# Side-chain swaps in a nanobody against a DUF1273 domain-containing protein

Target, a DUF1273 domain-containing protein from Clostridiales bacterium: MNLCNITPPEQTCCFTGHRRIQPSQVEELNKRLSSIIDTLYKEGVRHFRCGGALGFDSLAALAVIRSKREHSDIRLILILPCIDQTHGWSRADERIYERIRESADEVVYTATEYSRQNMLLRDRALVDGCGICVAYMNSASGGTGYTVRYAVRSGLRVLNLGKSAIPIFTTA

Starting nanobody, with residues numbered sequentially along the chain: DVQLQASGGGSVQAGGSLRLSCVASQNIFNFDSMGWYRQVPGSQRERVALIFDDEPVYAGSVEGRFTISRDNAKNSIYLQMNNLKPEDSAVYYCRADSIRSYWGQGTQVTVSS

All structures and binding outcomes here come from computation, and none has been measured.

## CDR1 and the target loop around Lys163

The first mutant has leucine in place of both Phe31 in CDR1 and Ser101 in CDR3. Phe31 makes a backbone hydrogen bond to target Lys163, while Ser101 only grazes target Arg157. Predicted affinity worsens, and the starting design stays. The mutant cannot be placed reliably on the target, so contacts offer no explanation.

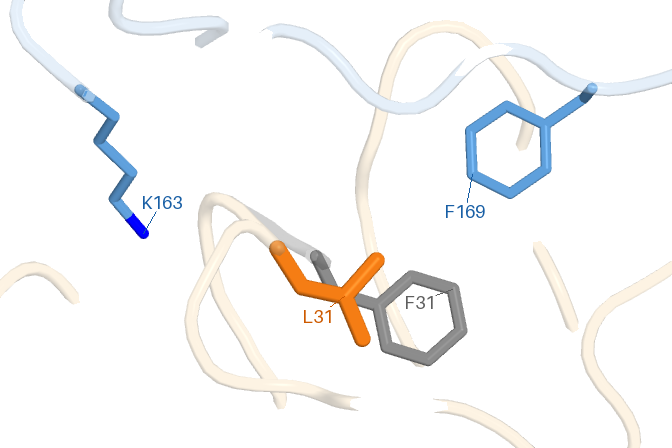
Leucine in place of binder Phe31 near target Lys163 and Phe169, with the old side chain gray, the new one orange and target residues blue. In every panel, a dashed line is a polar contact in that particular model; the text follows the consensus of the predictions, so the two can differ.

Next come leucine in place of Phe29 and threonine in place of Ser98 in CDR3. Phe29 rests against target Ile166 and forms a backbone hydrogen bond to Lys163; Ser98 brushes target Arg157 and Leu159. The pair has a roughly neutral influence on predicted binding and is not kept. Leu29 hardly reaches the loop, and binder Asn30 trades its hydrogen bond to target Ile166 for simple contact. Thr98 remains peripheral, but binder Ile99 gains target Leu159, which may offset the losses.

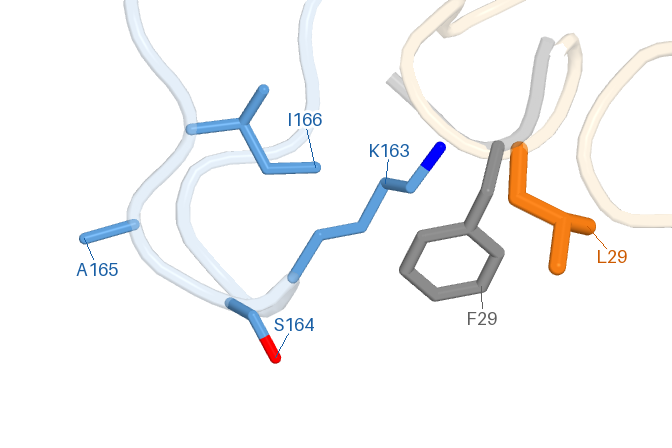
Leucine in place of binder Phe29, beside target Lys163, Ser164, Ala165 and Ile166.

Another mutant combines aspartate in place of Phe29, phenylalanine in place of Glu55 and threonine in place of Ser98. Glu55, in CDR2, has no lasting contact with the target. Introduced together, these swaps improve predicted binding, and all three enter the best design so far. Phe55 lies against Arg149, Val152 and Arg153 on a target helix, and binder Asp53 gains a salt bridge to target Lys163. Asp29 and Thr98 make only faint contacts, and binder Asn30 again loses its hydrogen bond. The ring is a plausible contributor, since it can cover valine and the hydrocarbon stems of arginines, but its effect is not isolated.

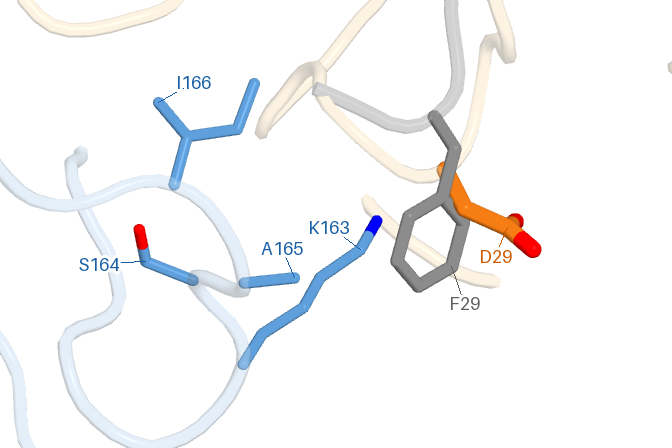
Aspartate in place of binder Phe29, beside target Lys163, Ser164, Ala165 and Ile166.

## CDR3 and the target strand around Arg157

The next swaps are asparagine in place of Thr98 and glutamate in place of Ile99. Thr98 skims target Arg157 and Leu159. Ile99 sits against Ile36 and Thr39 on another target helix and makes a backbone hydrogen bond to Arg157. Predicted affinity turns out much lower, and both swaps are dropped. No dependable binding position emerges. Glutamate would bring a charge to a largely nonpolar site, a likely cost, although Asn98 may also matter.

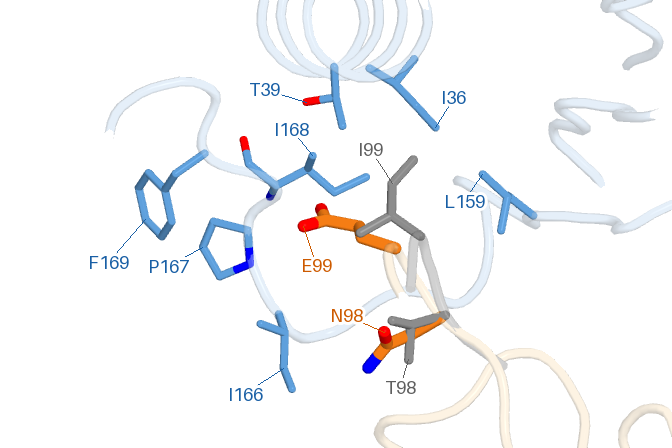
Glutamate in place of binder Ile99 and asparagine in place of Thr98, laid onto the earlier pose near target Ile36, Thr39, Leu159 and Ile168.

Tryptophan in place of Phe52 is then paired with proline in place of Ile99. Phe52, in CDR2, nestles against target Val148, Val152 and Val158. Modelled affinity worsens sharply, so neither swap is retained. The complex is too uncertain to interpret. Tryptophan may be too bulky for the valine patch, while proline restricts the backbone and lacks an amide hydrogen, which could disrupt the bond to target Arg157.

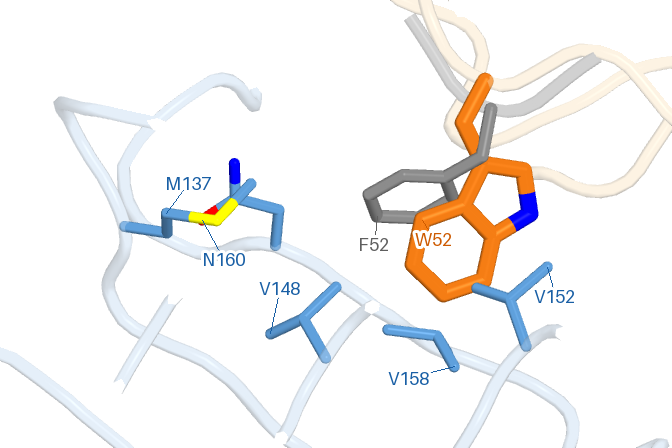
Tryptophan in place of binder Phe52, laid onto the earlier pose near target Met137, Val148, Val152 and Val158.

The following mutant carries asparagine in place of Asp32 and isoleucine in place of Asp97. Asp32, in CDR1, contacts target Leu159 and hydrogen-bonds to the backbone of Asn160. Asp97, in CDR3, has no stable contact in the best design so far. The pair favors binding in the prediction, and both swaps are carried forward. Ile97 leans on target Arg157, and Asn32 touches target Leu159 and Ile166 but loses the hydrogen bond. Backbone hydrogen bonds also appear from binder Asp29 to target Lys163 and from framework Arg47 to target Arg153. Isoleucine may suit the nonpolar stem of the arginine, though the credit cannot be divided.

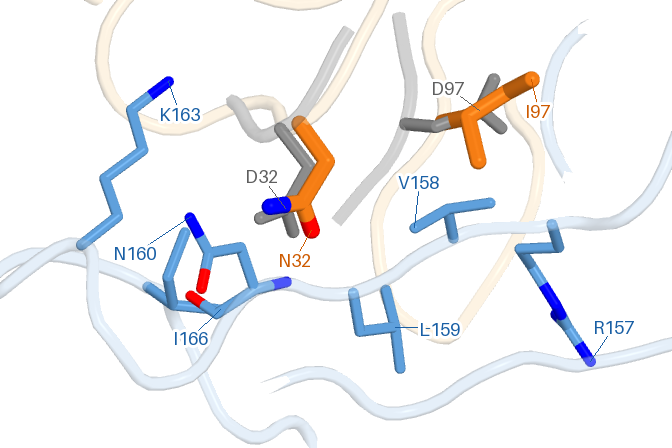
Asparagine in place of binder Asp32 and isoleucine in place of Asp97, near target Arg157, Leu159, Asn160 and Ile166.

## CDR2 and the target helix around Val152

One mutant has tryptophan in place of Phe52, glutamate in place of Asp53 and lysine in place of Tyr102. Phe52 covers the three target valines, Asp53 pairs with target Lys163, and Tyr102 in CDR3 makes no regular contact. These swaps severely impair predicted binding and are discarded. The binder's position is unresolved. Tryptophan recurs from an earlier loss, which suggests crowding, but the longer glutamate could also misalign the salt bridge.

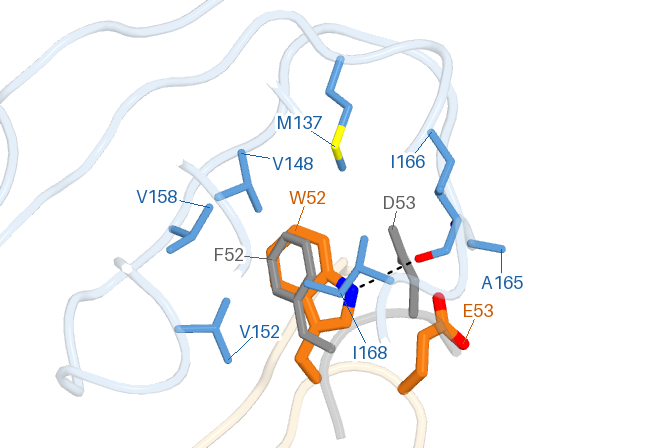
Tryptophan in place of binder Phe52 and glutamate in place of Asp53, near target Val148, Val152, Val158 and Ile166.

The next has aspartate in place of Asn32, leucine in place of Phe55 and serine in place of Thr98. Asn32 meets target Leu159 and Ile166, Phe55 spans three residues of the target helix, and Thr98 lies at the edge of the interface. Computed affinity turns out far lower, leaving the best design so far unchanged. Asp32 touches target Val158 and Leu159 and regains the bond to Asn160, while Ser98 stays marginal. Leu55 holds only target Arg149, giving up Val152 and Arg153. That reduced coverage is the most evident candidate for the loss.

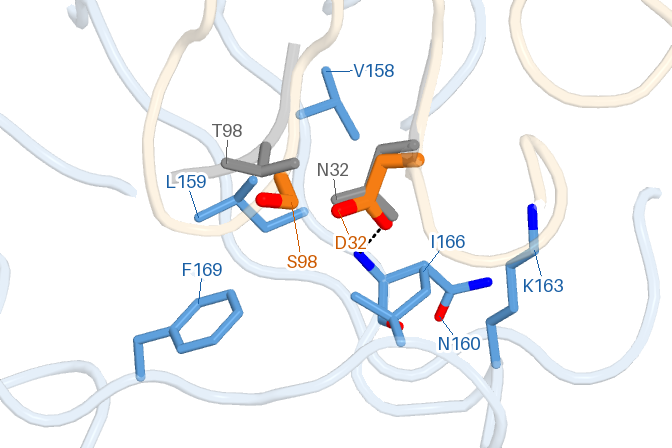
Aspartate in place of binder Asn32 and serine in place of Thr98, near target Val158, Leu159, Asn160 and Ile166.

Tyrosine in place of both Phe52 and Asp53 alters the valine contact and the partner of target Lys163 together. Predicted affinity worsens greatly, and the mutant is set aside. It has no trustworthy modelled position. Tyr53 cannot form a salt bridge, and Tyr52 would bring a hydroxyl toward a nonpolar surface; either could be responsible.

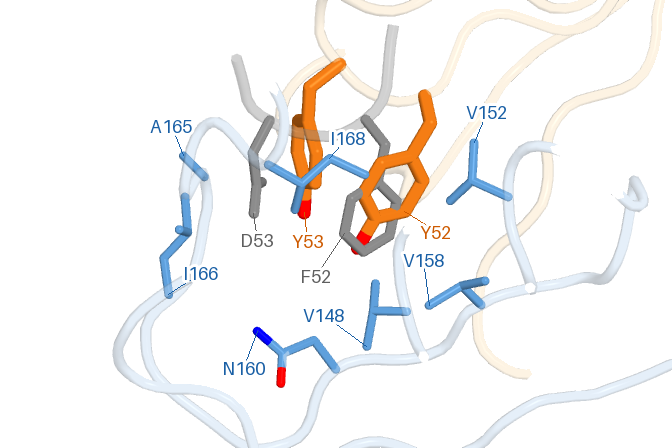
Tyrosine in place of binder Phe52 and Asp53, near target Val148, Val152, Val158 and Ile166.

Tyrosine in place of Phe52 also appears with leucine in place of Phe55, changing both rings that meet target Val152. This combination strongly disfavors predicted binding and is not adopted. No clear arrangement of the complex emerges. Each swap has already featured in a large loss, consistent with a preference for phenylalanine at both positions.

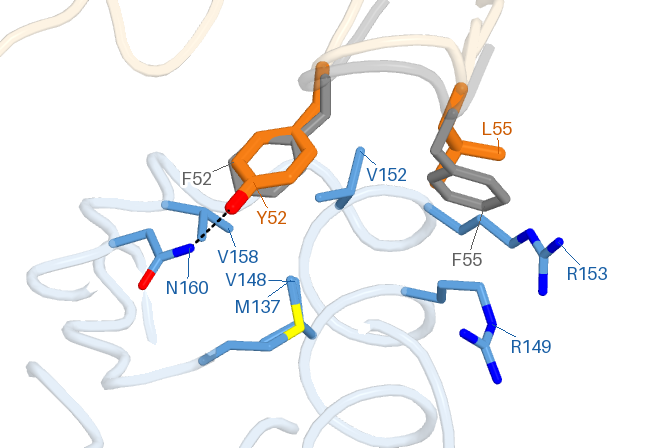
Tyrosine in place of binder Phe52 and leucine in place of Phe55, near target Val148, Arg149, Val152, Arg153 and Val158.

## CDR1 and the target surface from Leu159 to Ile166

A further mutant has serine in place of Asp29, aspartate in place of Asn32 and serine in place of Thr98. Asp29 makes the backbone hydrogen bond to target Lys163, Asn32 contacts target Leu159 and Ile166, and Thr98 makes only glancing contact. The swaps impair predicted binding and are not kept. Ser29 loses its bond, Asp32 exchanges target Ile166 for the bond to Asn160, and Ser98 changes little. The drop is smaller than when the same Asp32 and Ser98 accompany Leu55, which supports a role for the ring of binder Phe55.

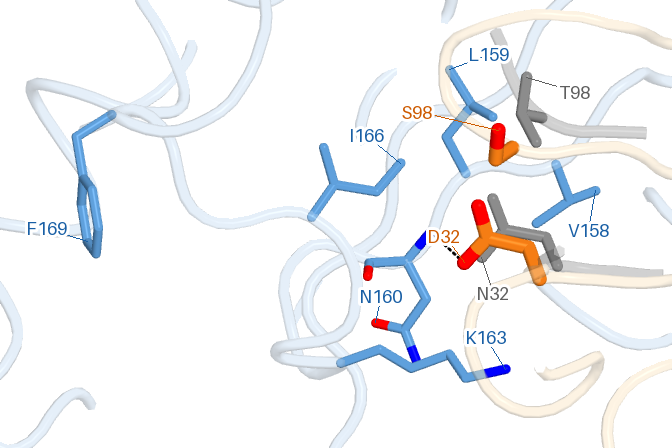
Aspartate in place of binder Asn32 and serine in place of Thr98, near target Leu159, Asn160, Lys163 and Ile166.

Aspartate in place of Asn32 is next combined with leucine in place of Phe31 and phenylalanine in place of Arg100. Phe31 bonds through its backbone to target Lys163, and Arg100 in CDR3 scarcely meets target Arg157. Predicted affinity turns out lower, so the best design so far stands. Leu31 keeps the bond, Asp32 again bonds to target Asn160, and Phe100 gains target Thr39. These contacts do not explain the decline, although both mutants containing Leu31 lose ground.

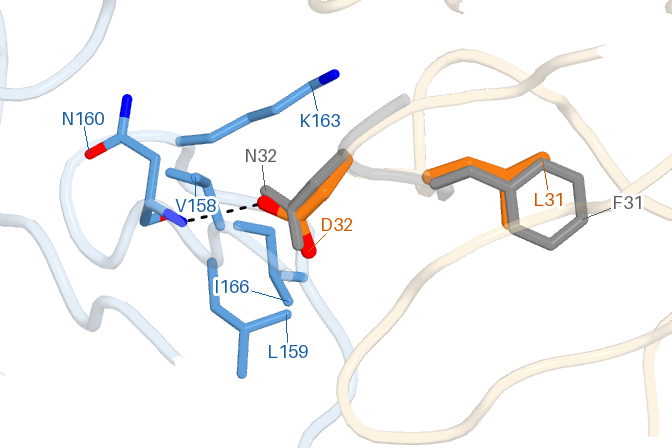
Aspartate in place of binder Asn32 and leucine in place of Phe31, near target Leu159, Asn160, Lys163 and Ile166.

Phenylalanine in place of Asp29, with aspartate in place of Asn32, restores the starting residues at the positions that contact target Lys163 and Leu159. Predicted affinity improves, and this becomes the best design so far. Phe29 retains the backbone bond to target Lys163, while Asp32 keeps Leu159, releases Ile166 and bonds to Asn160. Because Asp32 also occurs in three weaker mutants, its bond does not ensure a gain. Phe29 may help shape CDR1, but it adds no contact that accounts for the result.

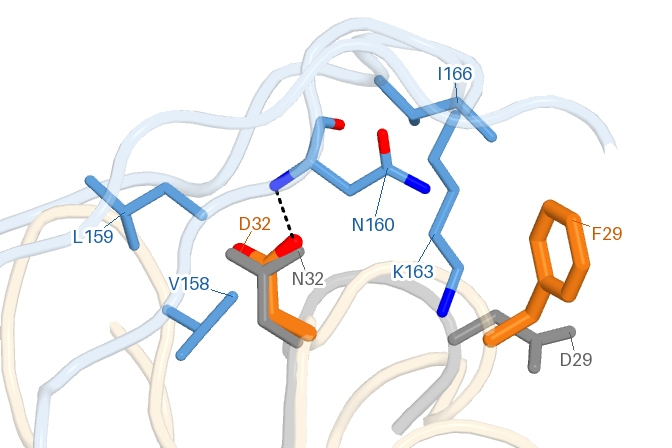
Aspartate in place of binder Asn32 and phenylalanine in place of Asp29, near target Leu159, Asn160, Lys163 and Ile166.

## The target valine patch and its surroundings

Threonine in place of Asp32 and leucine in place of Phe52 change the partner of target Asn160 and the ring on the valines. The pair heavily disfavors modelled binding and is dropped. The binder cannot be positioned with confidence. Leucine is nonpolar but may fill the patch less well than a flat ring, and threonine may not reach the target backbone.

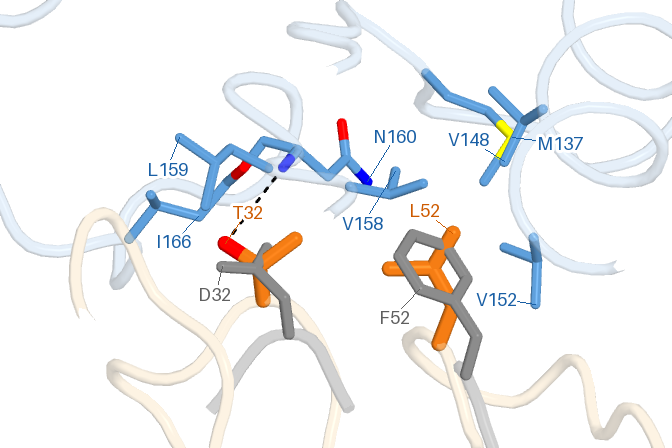
Leucine in place of binder Phe52 and threonine in place of Asp32, near target Val148, Val152, Val158 and Asn160.

Another mutant has tyrosine in place of Phe52 and phenylalanine in place of Thr98, which lightly touches target Arg157, Leu159 and Ile168. These swaps greatly impair predicted binding and are not retained. The modelled complex is unreliable. The hydroxyl of Tyr52 is again suspect, though a large ring at binder position 98 might also crowd the target strand.

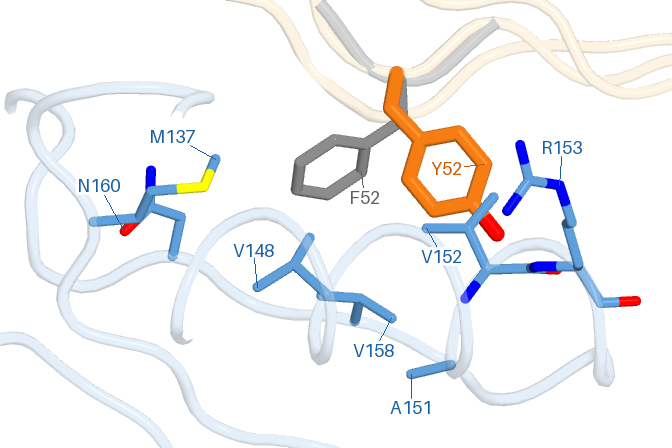
Tyrosine in place of binder Phe52, laid onto the earlier pose near target Val148, Ala151, Val152 and Val158.

Serine in place of Phe29, tyrosine in place of Phe52 and glutamate in place of Phe55 alter the residues at target Lys163, the valine patch and the adjoining arginines. Predicted affinity turns out far lower, and none is kept. No credible placement results. Glutamate could in principle pair with arginine, but it makes no lasting contact here in the starting design, so a ring appears the better fit.

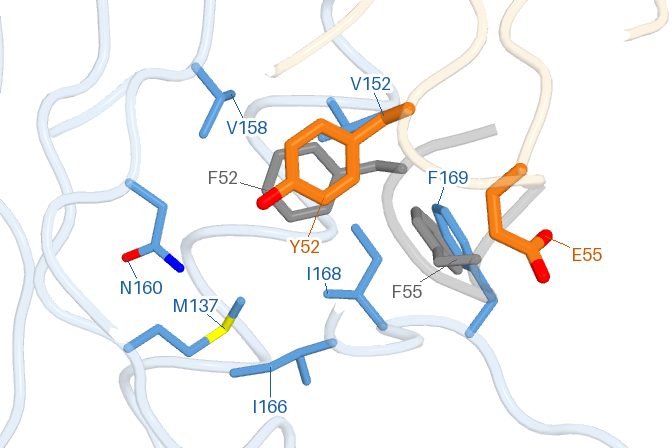
Tyrosine in place of binder Phe52 and glutamate in place of Phe55, near target Met137, Val152, Val158 and Ile166.

## What the predictions favor

The best design overall has phenylalanine in place of Glu55, isoleucine in place of Asp97 and threonine in place of Ser98. It is predicted to bind far better than the starting design, with moderate confidence in the modelled interface.

Final nanobody: DVQLQASGGGSVQAGGSLRLSCVASQNIFNFDSMGWYRQVPGSQRERVALIFDDFPVYAGSVEGRFTISRDNAKNSIYLQMNNLKPEDSAVYYCRAITIRSYWGQGTQVTVSS

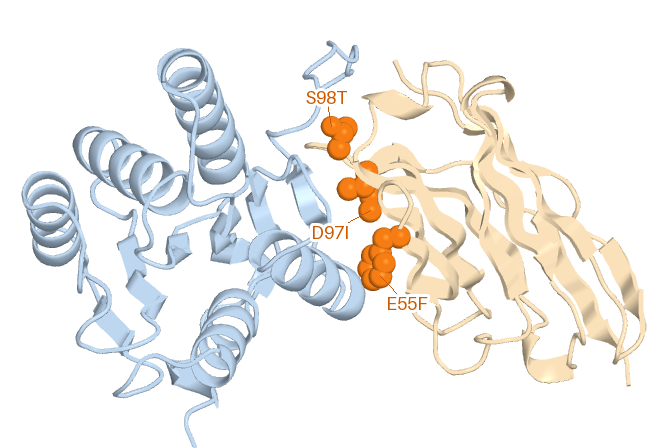
The final complex, with the target pale blue, the binder pale orange and side chains that differ from the start as orange spheres.

The predictions favor nonpolar side chains on the target helices and strand. Binder Phe52 covers target Val148, Val152 and Val158, while Phe55 and Val57 extend that coverage along the helix. In CDR3, Ile97 meets target Arg157, Ile99 meets target Ile36, Thr39 and Leu40, and the small Thr98 is tolerated.

Polar contacts complete the interface. Binder Asp53 pairs with target Lys163, which also takes backbone hydrogen bonds from Phe29 and Phe31. Binder Asp32 bonds to the backbone of target Asn160, although asparagine is also compatible, and framework Arg47 bonds to the backbone of target Val152 and Arg153.

Since swaps always come in groups, the cautions are inferences. The strongest is to leave binder Phe52 alone, as every mutant with tryptophan, tyrosine or leucine there is predicted to bind far worse. The predictions also argue against leucine or glutamate at binder position 55, glutamate or proline at 99, replacing Asp53 or Phe31, and serine at 29.